The target was a DUF2442 domain-containing protein from Eubacteriales, with the sequence: MKIRMVGTHWEGDDLSGIFLDITFSNEQTVLLPLTEKAHDLAFTELLEDDRICRPKTDGDRVYWVGGPSLSCAEILQMVRGNSG

The starting binder, a nanobody numbered sequentially along its chain, had the sequence: QVQLVESGGGLAKPGGSLRLSCVATGTIFSRTIAGWYRQAPGKDRELVAEISPGGTPKYADSVKGRFTISRDDAKNAVYLQMSDLKSEDTAVYYCNIDDFVLIFGIKHAHDYWGQGTRVTVSS

The predicted pose of the binder on its target:
């Protein structure tokens, strides 16, 4: 299963209000909150300028140019960890 | 639906030139960040150049001084003029846009890709 598209939504000015909108090759979609990354400097630095709103995908991961990345496995793990 | 169609790829000799074009539909192109990425076999996709809505370009260090990115918002197009081509420029080149919109005070951003156009530089 590959990542086809990625986007961001944000409802505030910190990582707790930021979500990745990920579409996979089977057309399933995931809305992934970045709350777990609030303590990760690589992610908090993306809040400068508009870098956090510019995730990219190469099909195997979501990444930010010159910044961190999230594999499909990491994304799915984060989705399961956010189930409540 | 957003669609991006690349053209202008092909074969070139070292020191030669090519001009890539990408036409976007299904979005308000003038508000997007538009750019070009490239991917050689077995390598990660890398940024080559991008251009902001205001027309400010950014370049990877490996192409500075050789490549020029430009946009034509009336034609919904972004271009990459490649000059002084080298064998290491051989790759599939992908058009990319980041489209931003504000809906009910919430920022939305989406990343879109073209299908790619192949550039081969060989003697």
């Amino acid at each position: 299963m590959k990542i086809r598209m990625v986007g961001t939504h944000w409802e505030g000015d910190d990582l707790s209000g930021i979500f990745l909108d990920i579409t996979f090759s089977n057309e399933q979609t995931v809305l992934l909150p970045l709350t777990e990354k609030a303590h990760d400097l690589a992610f908090t630095e993306l809040l400068e300028d508009d870098r956090i709103c510019r995730p990219k995908t190469d099909g195997d991961r979501v990444y930010w140019v010159g910044g961190p990345s999230l594999s499909c496995a990491e994304i799915l793990q984060m989705v399961r960890g956010n189930s409540g | 639906q957003v669609q991006l169609v690349e053209s202008g790829g092909g074969l070139a000799k070292p020191g030669g030139s090519l001009r890539l074009s990408c036409v976007a539909t299904g979005t308000i192109f003038s508000r997007t960040i538009a750019g070009w990425y490239r991917q050689a076999p077995g390598k990660d996709r890398e940024l080559v150049a991008e251009i902001s809505p205001g027309g400010t370009p950014k370049y990877a260090d490996s192409v500075k001084g050789r490549f020029t990115i430009s946009r034509d918002d009336a034609k919904n197009a972004v271009y990459l003029q490649m000059s002084d081509l080298k064998s290491e420029d051989t790759a599939v080149y992908y058009c990319n846009i980041d489209d931003f919109v504000l809906i009910f005070g919430i920022k939305h951003a989406h990343d879109y890709w073209g299908q790619g156009t192949r550039v081969t530089v060989s003697s």

All structures and effects on binding were computed predictions rather than measurements.

The first step made the replacements Ile106Thr/Lys107Arg in the binder's CDR3. Ile106 had rested against target Glu11, while Lys107 had lain against target Trp10, their backbones hydrogen-bonded. The pair was predicted to strengthen binding and was carried forward. Thr106 touched target His9 as well as Glu11, and Arg107 kept the lysine's contacts. The added contact may have helped, but this step did not separate the two replacements.

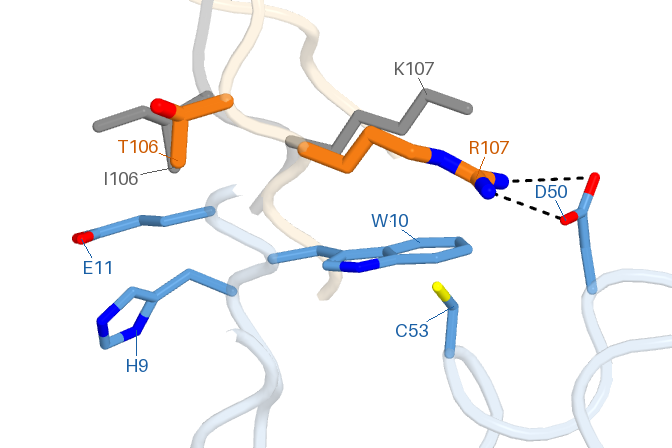
Ile106Thr/Lys107Arg, with old side chains in gray, new ones in orange, and target residues including His9, Trp10 and Glu11 in blue. Here and below, any dashes link polar atoms that lie close in one sampled model; the text counts only contacts that most of the models share.

The second step introduced Asp111Tyr/Tyr112Phe, also in CDR3. Asp111 had formed a backbone hydrogen bond with target Val6 and a salt bridge with target Lys56, whereas Tyr112 had no consistent partner in this model. The variant was predicted to be strongly affinity-reducing and was discarded. It could not be placed reliably on the target. A bulky ring may have fitted poorly beside Lys56, although an effect of Tyr112Phe could not be excluded.

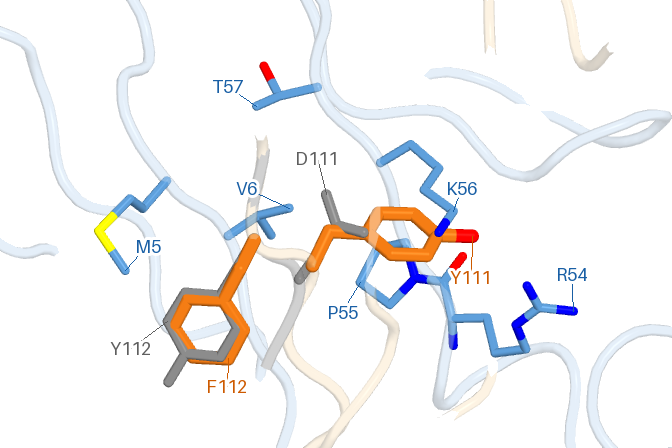
Asp111Tyr/Tyr112Phe laid onto the earlier design's pose, near target Met5, Val6 and Lys56.

Next, Asp98Ala shortened a CDR3 residue that had formed salt bridges with target Arg54 and Lys56. In predicted binding, this variant fell far below the best design so far, and Asp98 stayed. No dependable model of the complex emerged, plausibly because alanine offered nothing to balance these neighbouring positive charges.

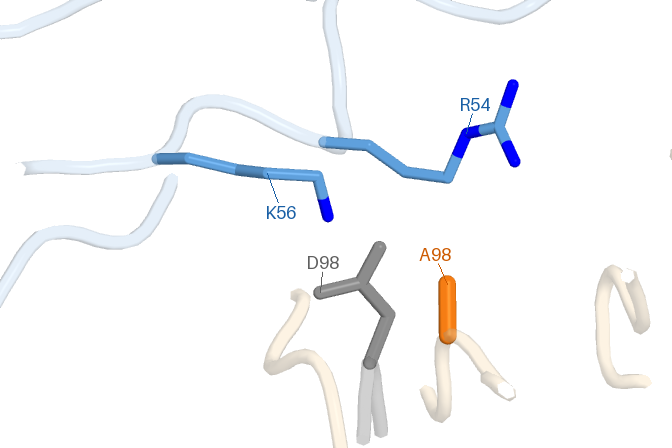
Asp98Ala beside target Arg54 and Lys56.

In CDR1, Ile33Val removed one carbon from a side chain that had leaned on target Arg54. The replacement was expected to make the binder less sticky toward the target and was not kept. The binding pose became uncertain; valine may have been too short to cover the aliphatic part of the arginine.

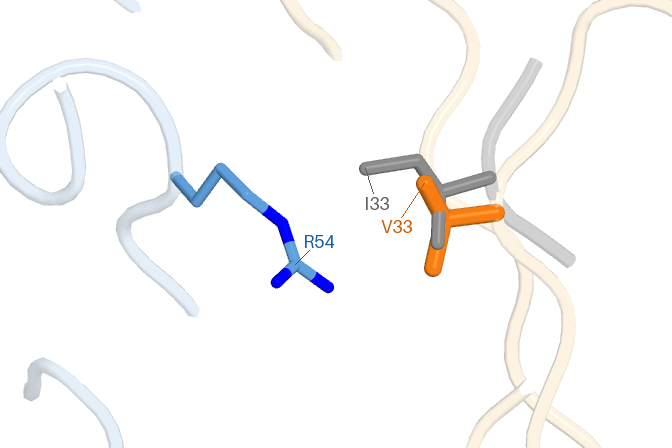
Ile33Val next to target Arg54.

The fifth step, Phe100Trp, enlarged a CDR3 ring that had lain against target Cys53 and Arg54. It weakened predicted binding, so phenylalanine was retained. The variant's contacts could not be established, but the larger indole may not have fitted the space occupied by the phenyl ring.

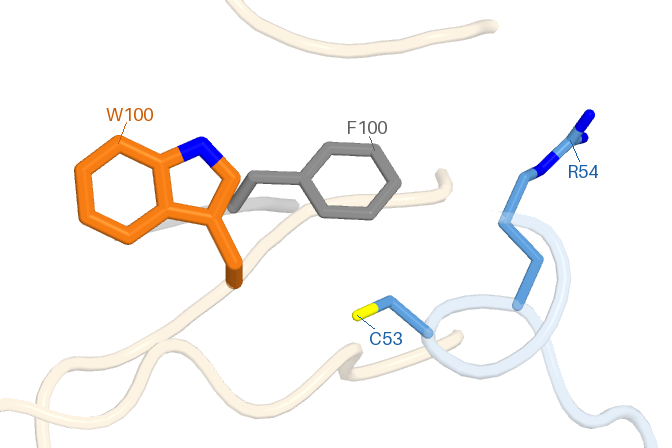
Phe100Trp superimposed on the earlier pose, with target Cys53 and Arg54.

Ala109Pro altered a CDR3 residue that had touched target Cys53 and shared a backbone hydrogen bond with target Thr8. The prediction classed it as strongly affinity-reducing, and it was set aside. No reliable pose was found. Proline lacks an amide hydrogen and restricts the backbone, so it probably disrupted the strand-like pairing between CDR3 and the target.

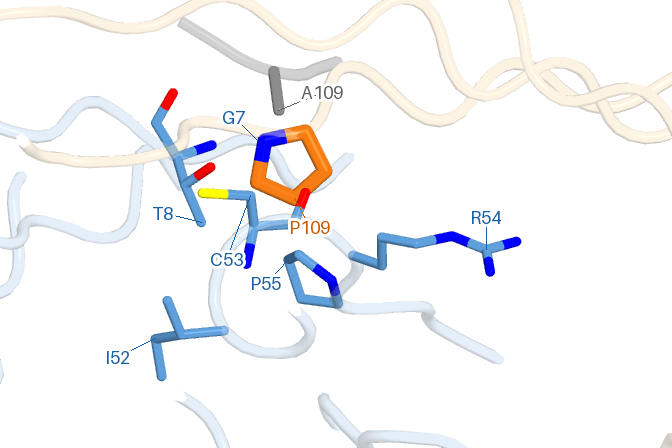
Ala109Pro laid onto the earlier pose, among target residues including Gly7, Thr8 and Cys53.

In the framework, Asn96Arg replaced a side chain that had hydrogen-bonded to target Lys56. This binder was computed to underperform the best design so far by a wide margin and was dropped. Its position on the target was unresolved. A long, positively charged side chain would probably have both crowded and repelled the lysine.

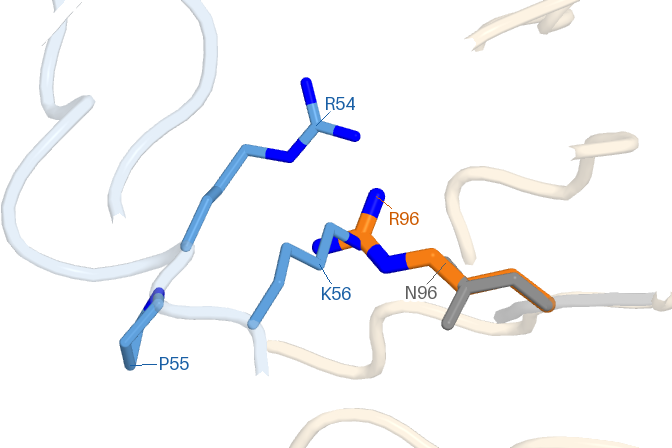
Asn96Arg superimposed on the earlier pose, near target Arg54, Pro55 and Lys56.

The eighth step, His108Tyr, exchanged the CDR3 ring that had rested on target His9. It made the binder much stickier in the prediction and was carried forward alongside Thr106 and Arg107. Tyr108 lay against the same histidine, so the contacts alone did not explain the gain. The larger ring may simply have covered its partner better.

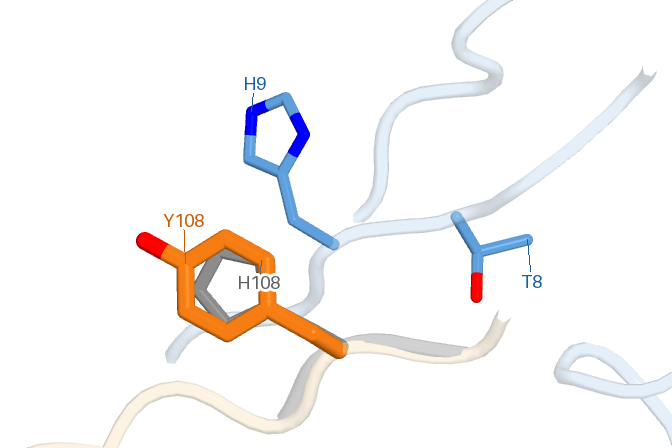
His108Tyr beside target Thr8 and His9.

Arg107Lys then restored the original residue at that position. In the model containing Tyr108, Arg107 had held its contacts with target Trp10, hydrogen-bonded to the backbone of target Gly12, and formed salt bridges with target Asp13 and Asp50. The reversal was predicted to weaken binding greatly, and arginine stayed. Lysine kept the links to Trp10 and Asp50 but lost those to Gly12 and Asp13. Contacts regained elsewhere, by binder Phe100 with target Cys53 and binder Asp111 with target Val6, did not compensate. Arginine's broad guanidinium group probably spanned partners that lysine's amino group could not reach together.

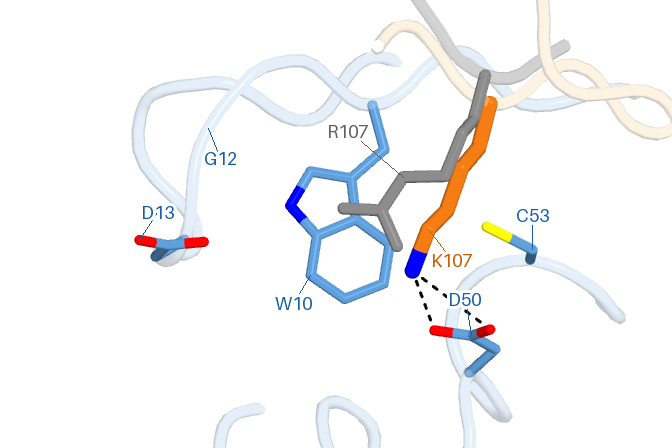
Arg107Lys with target Trp10, Gly12, Asp13 and Asp50.

The tenth step, Asp98Phe, put an aromatic ring in place of the carboxylate that had paired with target Arg54 and Lys56. It was computed to reduce affinity sharply and was rejected. As with alanine, no trustworthy pose resulted. That small and large nonpolar residues fared alike suggested that the site needed aspartate's charge or polarity, for which bulk was no substitute.

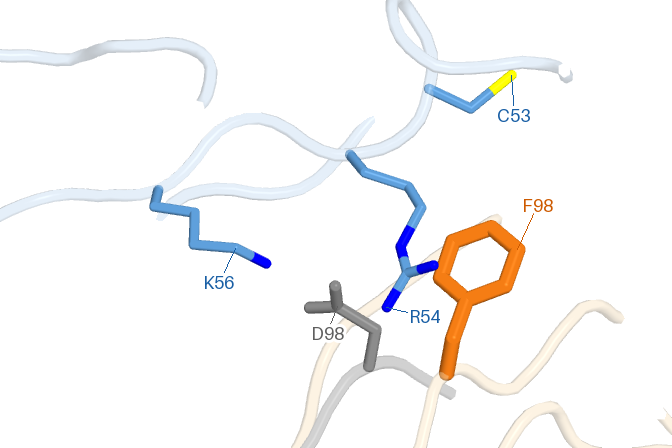
Asp98Phe near target Cys53, Arg54 and Lys56.

Asp111Ser removed the charge from a residue that had lain against target Lys56 and formed a salt bridge with it. This binder roughly matched the best design so far in predicted binding, and Asp111 was retained. Ser111 lost the lysine contacts but made a backbone hydrogen bond with target Val6. Meanwhile, binder Leu47 settled against target Val65, and binder Asp98 against target Arg54. The salt bridge thus appeared dispensable when a small polar residue occupied the position.

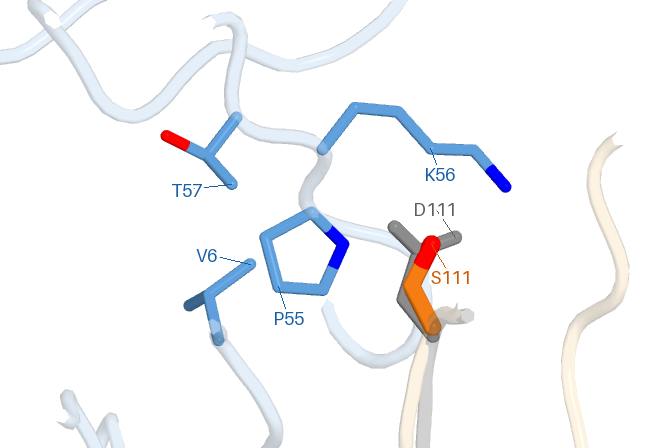
Asp111Ser with target Val6, Pro55, Lys56 and Thr57.

The twelfth step, Asp111Val, replaced the same partner of target Lys56 with a branched, nonpolar residue. The modelled binder became far less sticky, and the replacement was discarded. Its pose could not be determined with confidence. Since serine had been tolerated, valine's shape or lack of polarity seemed a likelier cause than the lost charge alone.

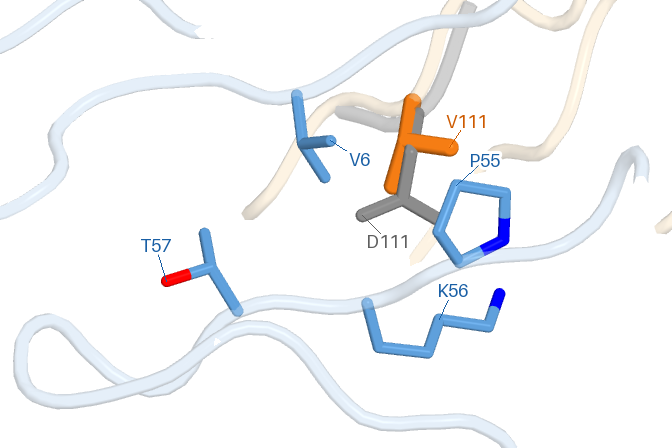
Asp111Val laid onto the earlier pose, near target Val6 and Lys56.

Ile33Arg/Asp98Asn/Asp111Ser changed three positions together. Ile33 had touched target Arg54, Asp98 had formed salt bridges with target Arg54 and Lys56, and Asp111 had paired with that same lysine. The combination greatly weakened predicted binding and was not adopted. No reliable complex was obtained. Adding a positive charge while removing two negative ones probably suited this basic patch poorly, although no single replacement could be blamed.

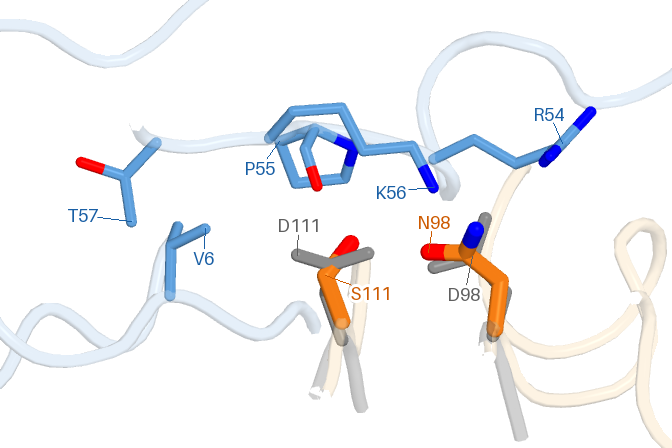
Asp98Asn and Asp111Ser superimposed on the earlier pose, with target Val6, Arg54 and Lys56.

The fourteenth step, His110Tyr, concerned a CDR3 residue that had no persistent target contact in the best design so far. It was predicted to be affinity-enhancing and was carried forward. Tyr110 lay against target Gly7 and Asp21 and hydrogen-bonded to target His9 and Asp21. Nearby, binder Asp111 recovered its backbone bond with target Val6, and binder Tyr112 met target Met5. The longer, hydroxyl-tipped side chain probably reached polar partners that histidine could not, and may have steadied the adjoining backbone.

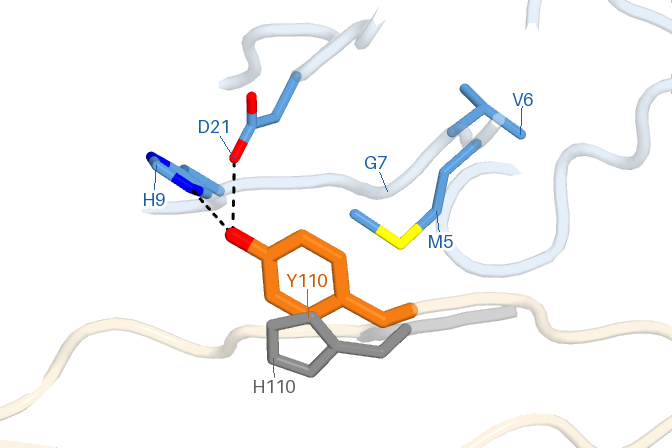
His110Tyr among target residues including Gly7, His9 and Asp21.

Val101Phe/Phe104Gly/Ala109Ser followed, all within CDR3. Neither Val101 nor Phe104 had consistently touched the target, while Ala109 had paired with the backbone of target Thr8 and rested on target Cys53. The variant was predicted to outbind the best design so far, and all three replacements were kept. Ser109 preserved alanine's contacts and added hydrogen bonds to the Thr8 side chain and to the backbones of Thr8 and Cys53. Phe101 and Gly104 still had no steady partners. Serine was therefore the likeliest contributor, but it was not tested alone, and the others could have affected the shape of the loop.

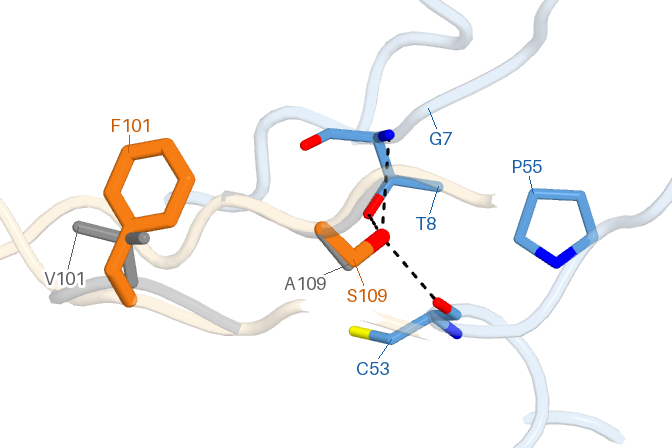
Ala109Ser and Val101Phe, with target Gly7, Thr8, Cys53 and Pro55.

The sixteenth step applied Asp111Val to this updated design, in which Asp111 had bonded to the backbone of target Val6 and lain against target Lys56 in a salt bridge. The binder was again expected to be much less sticky, so aspartate remained. This time a pose was obtained, in which Val111 kept the backbone bond but lost contact with the lysine. Serine had shown the same contacts without a clear penalty, which suggested that a branched, nonpolar side chain was itself unfavorable here.

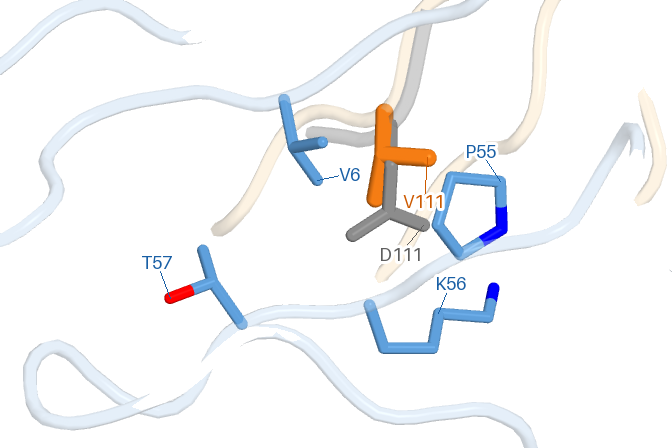
Asp111Val beside target Val6, Pro55, Lys56 and Thr57.

The best design overall carried Val101Phe/Phe104Gly/Ile106Thr/Lys107Arg/His108Tyr/Ala109Ser/His110Tyr. It had a confidently modelled interface and was predicted to bind far better than the starting nanobody. Its sequence was: QVQLVESGGGLAKPGGSLRLSCVATGTIFSRTIAGWYRQAPGKDRELVAEISPGGTPKYADSVKGRFTISRDDAKNAVYLQMSDLKSEDTAVYYCNIDDFFLIGGTRYSYDYWGQGTRVTVSS

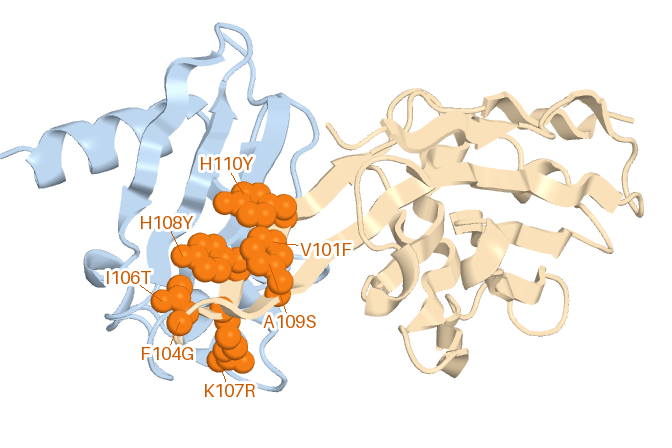
The whole final complex, with the target in pale blue, the binder in pale orange, and side chains that differ from the start as orange spheres.

Taken together, the predictions favored a binder that engaged two features of this target. The first was the strand from target Met5 to Trp10, along which CDR3 paired through the backbones of binder residues 107, 109 and 111. Here they favored arginine over lysine at 107, near target Asp50, although its links to target Gly12 and Asp13 did not persist in the final model. Tyrosine was preferred to histidine at 108, against target His9, and at 110, within hydrogen-bonding reach of target His9 and Asp21. Position 109 suited a small residue with a free backbone amide, with serine's hydroxyl a probable asset.

The second feature was the basic patch formed by target Arg54 and Lys56. There the predictions favored keeping the binder's acidic Asp98, its neutral, polar Asn96, and the hydrophobic Ile33 and Phe100 at their original sizes, with a small polar residue, aspartate or serine, at 111. Binder Tyr37, Glu50 and Trp113 also contacted this patch but were never varied. The changes to avoid, according to the predictions, were added positive charge facing the patch, nonpolar side chains at 98 or 111, and proline at 109 in the paired stretch of CDR3.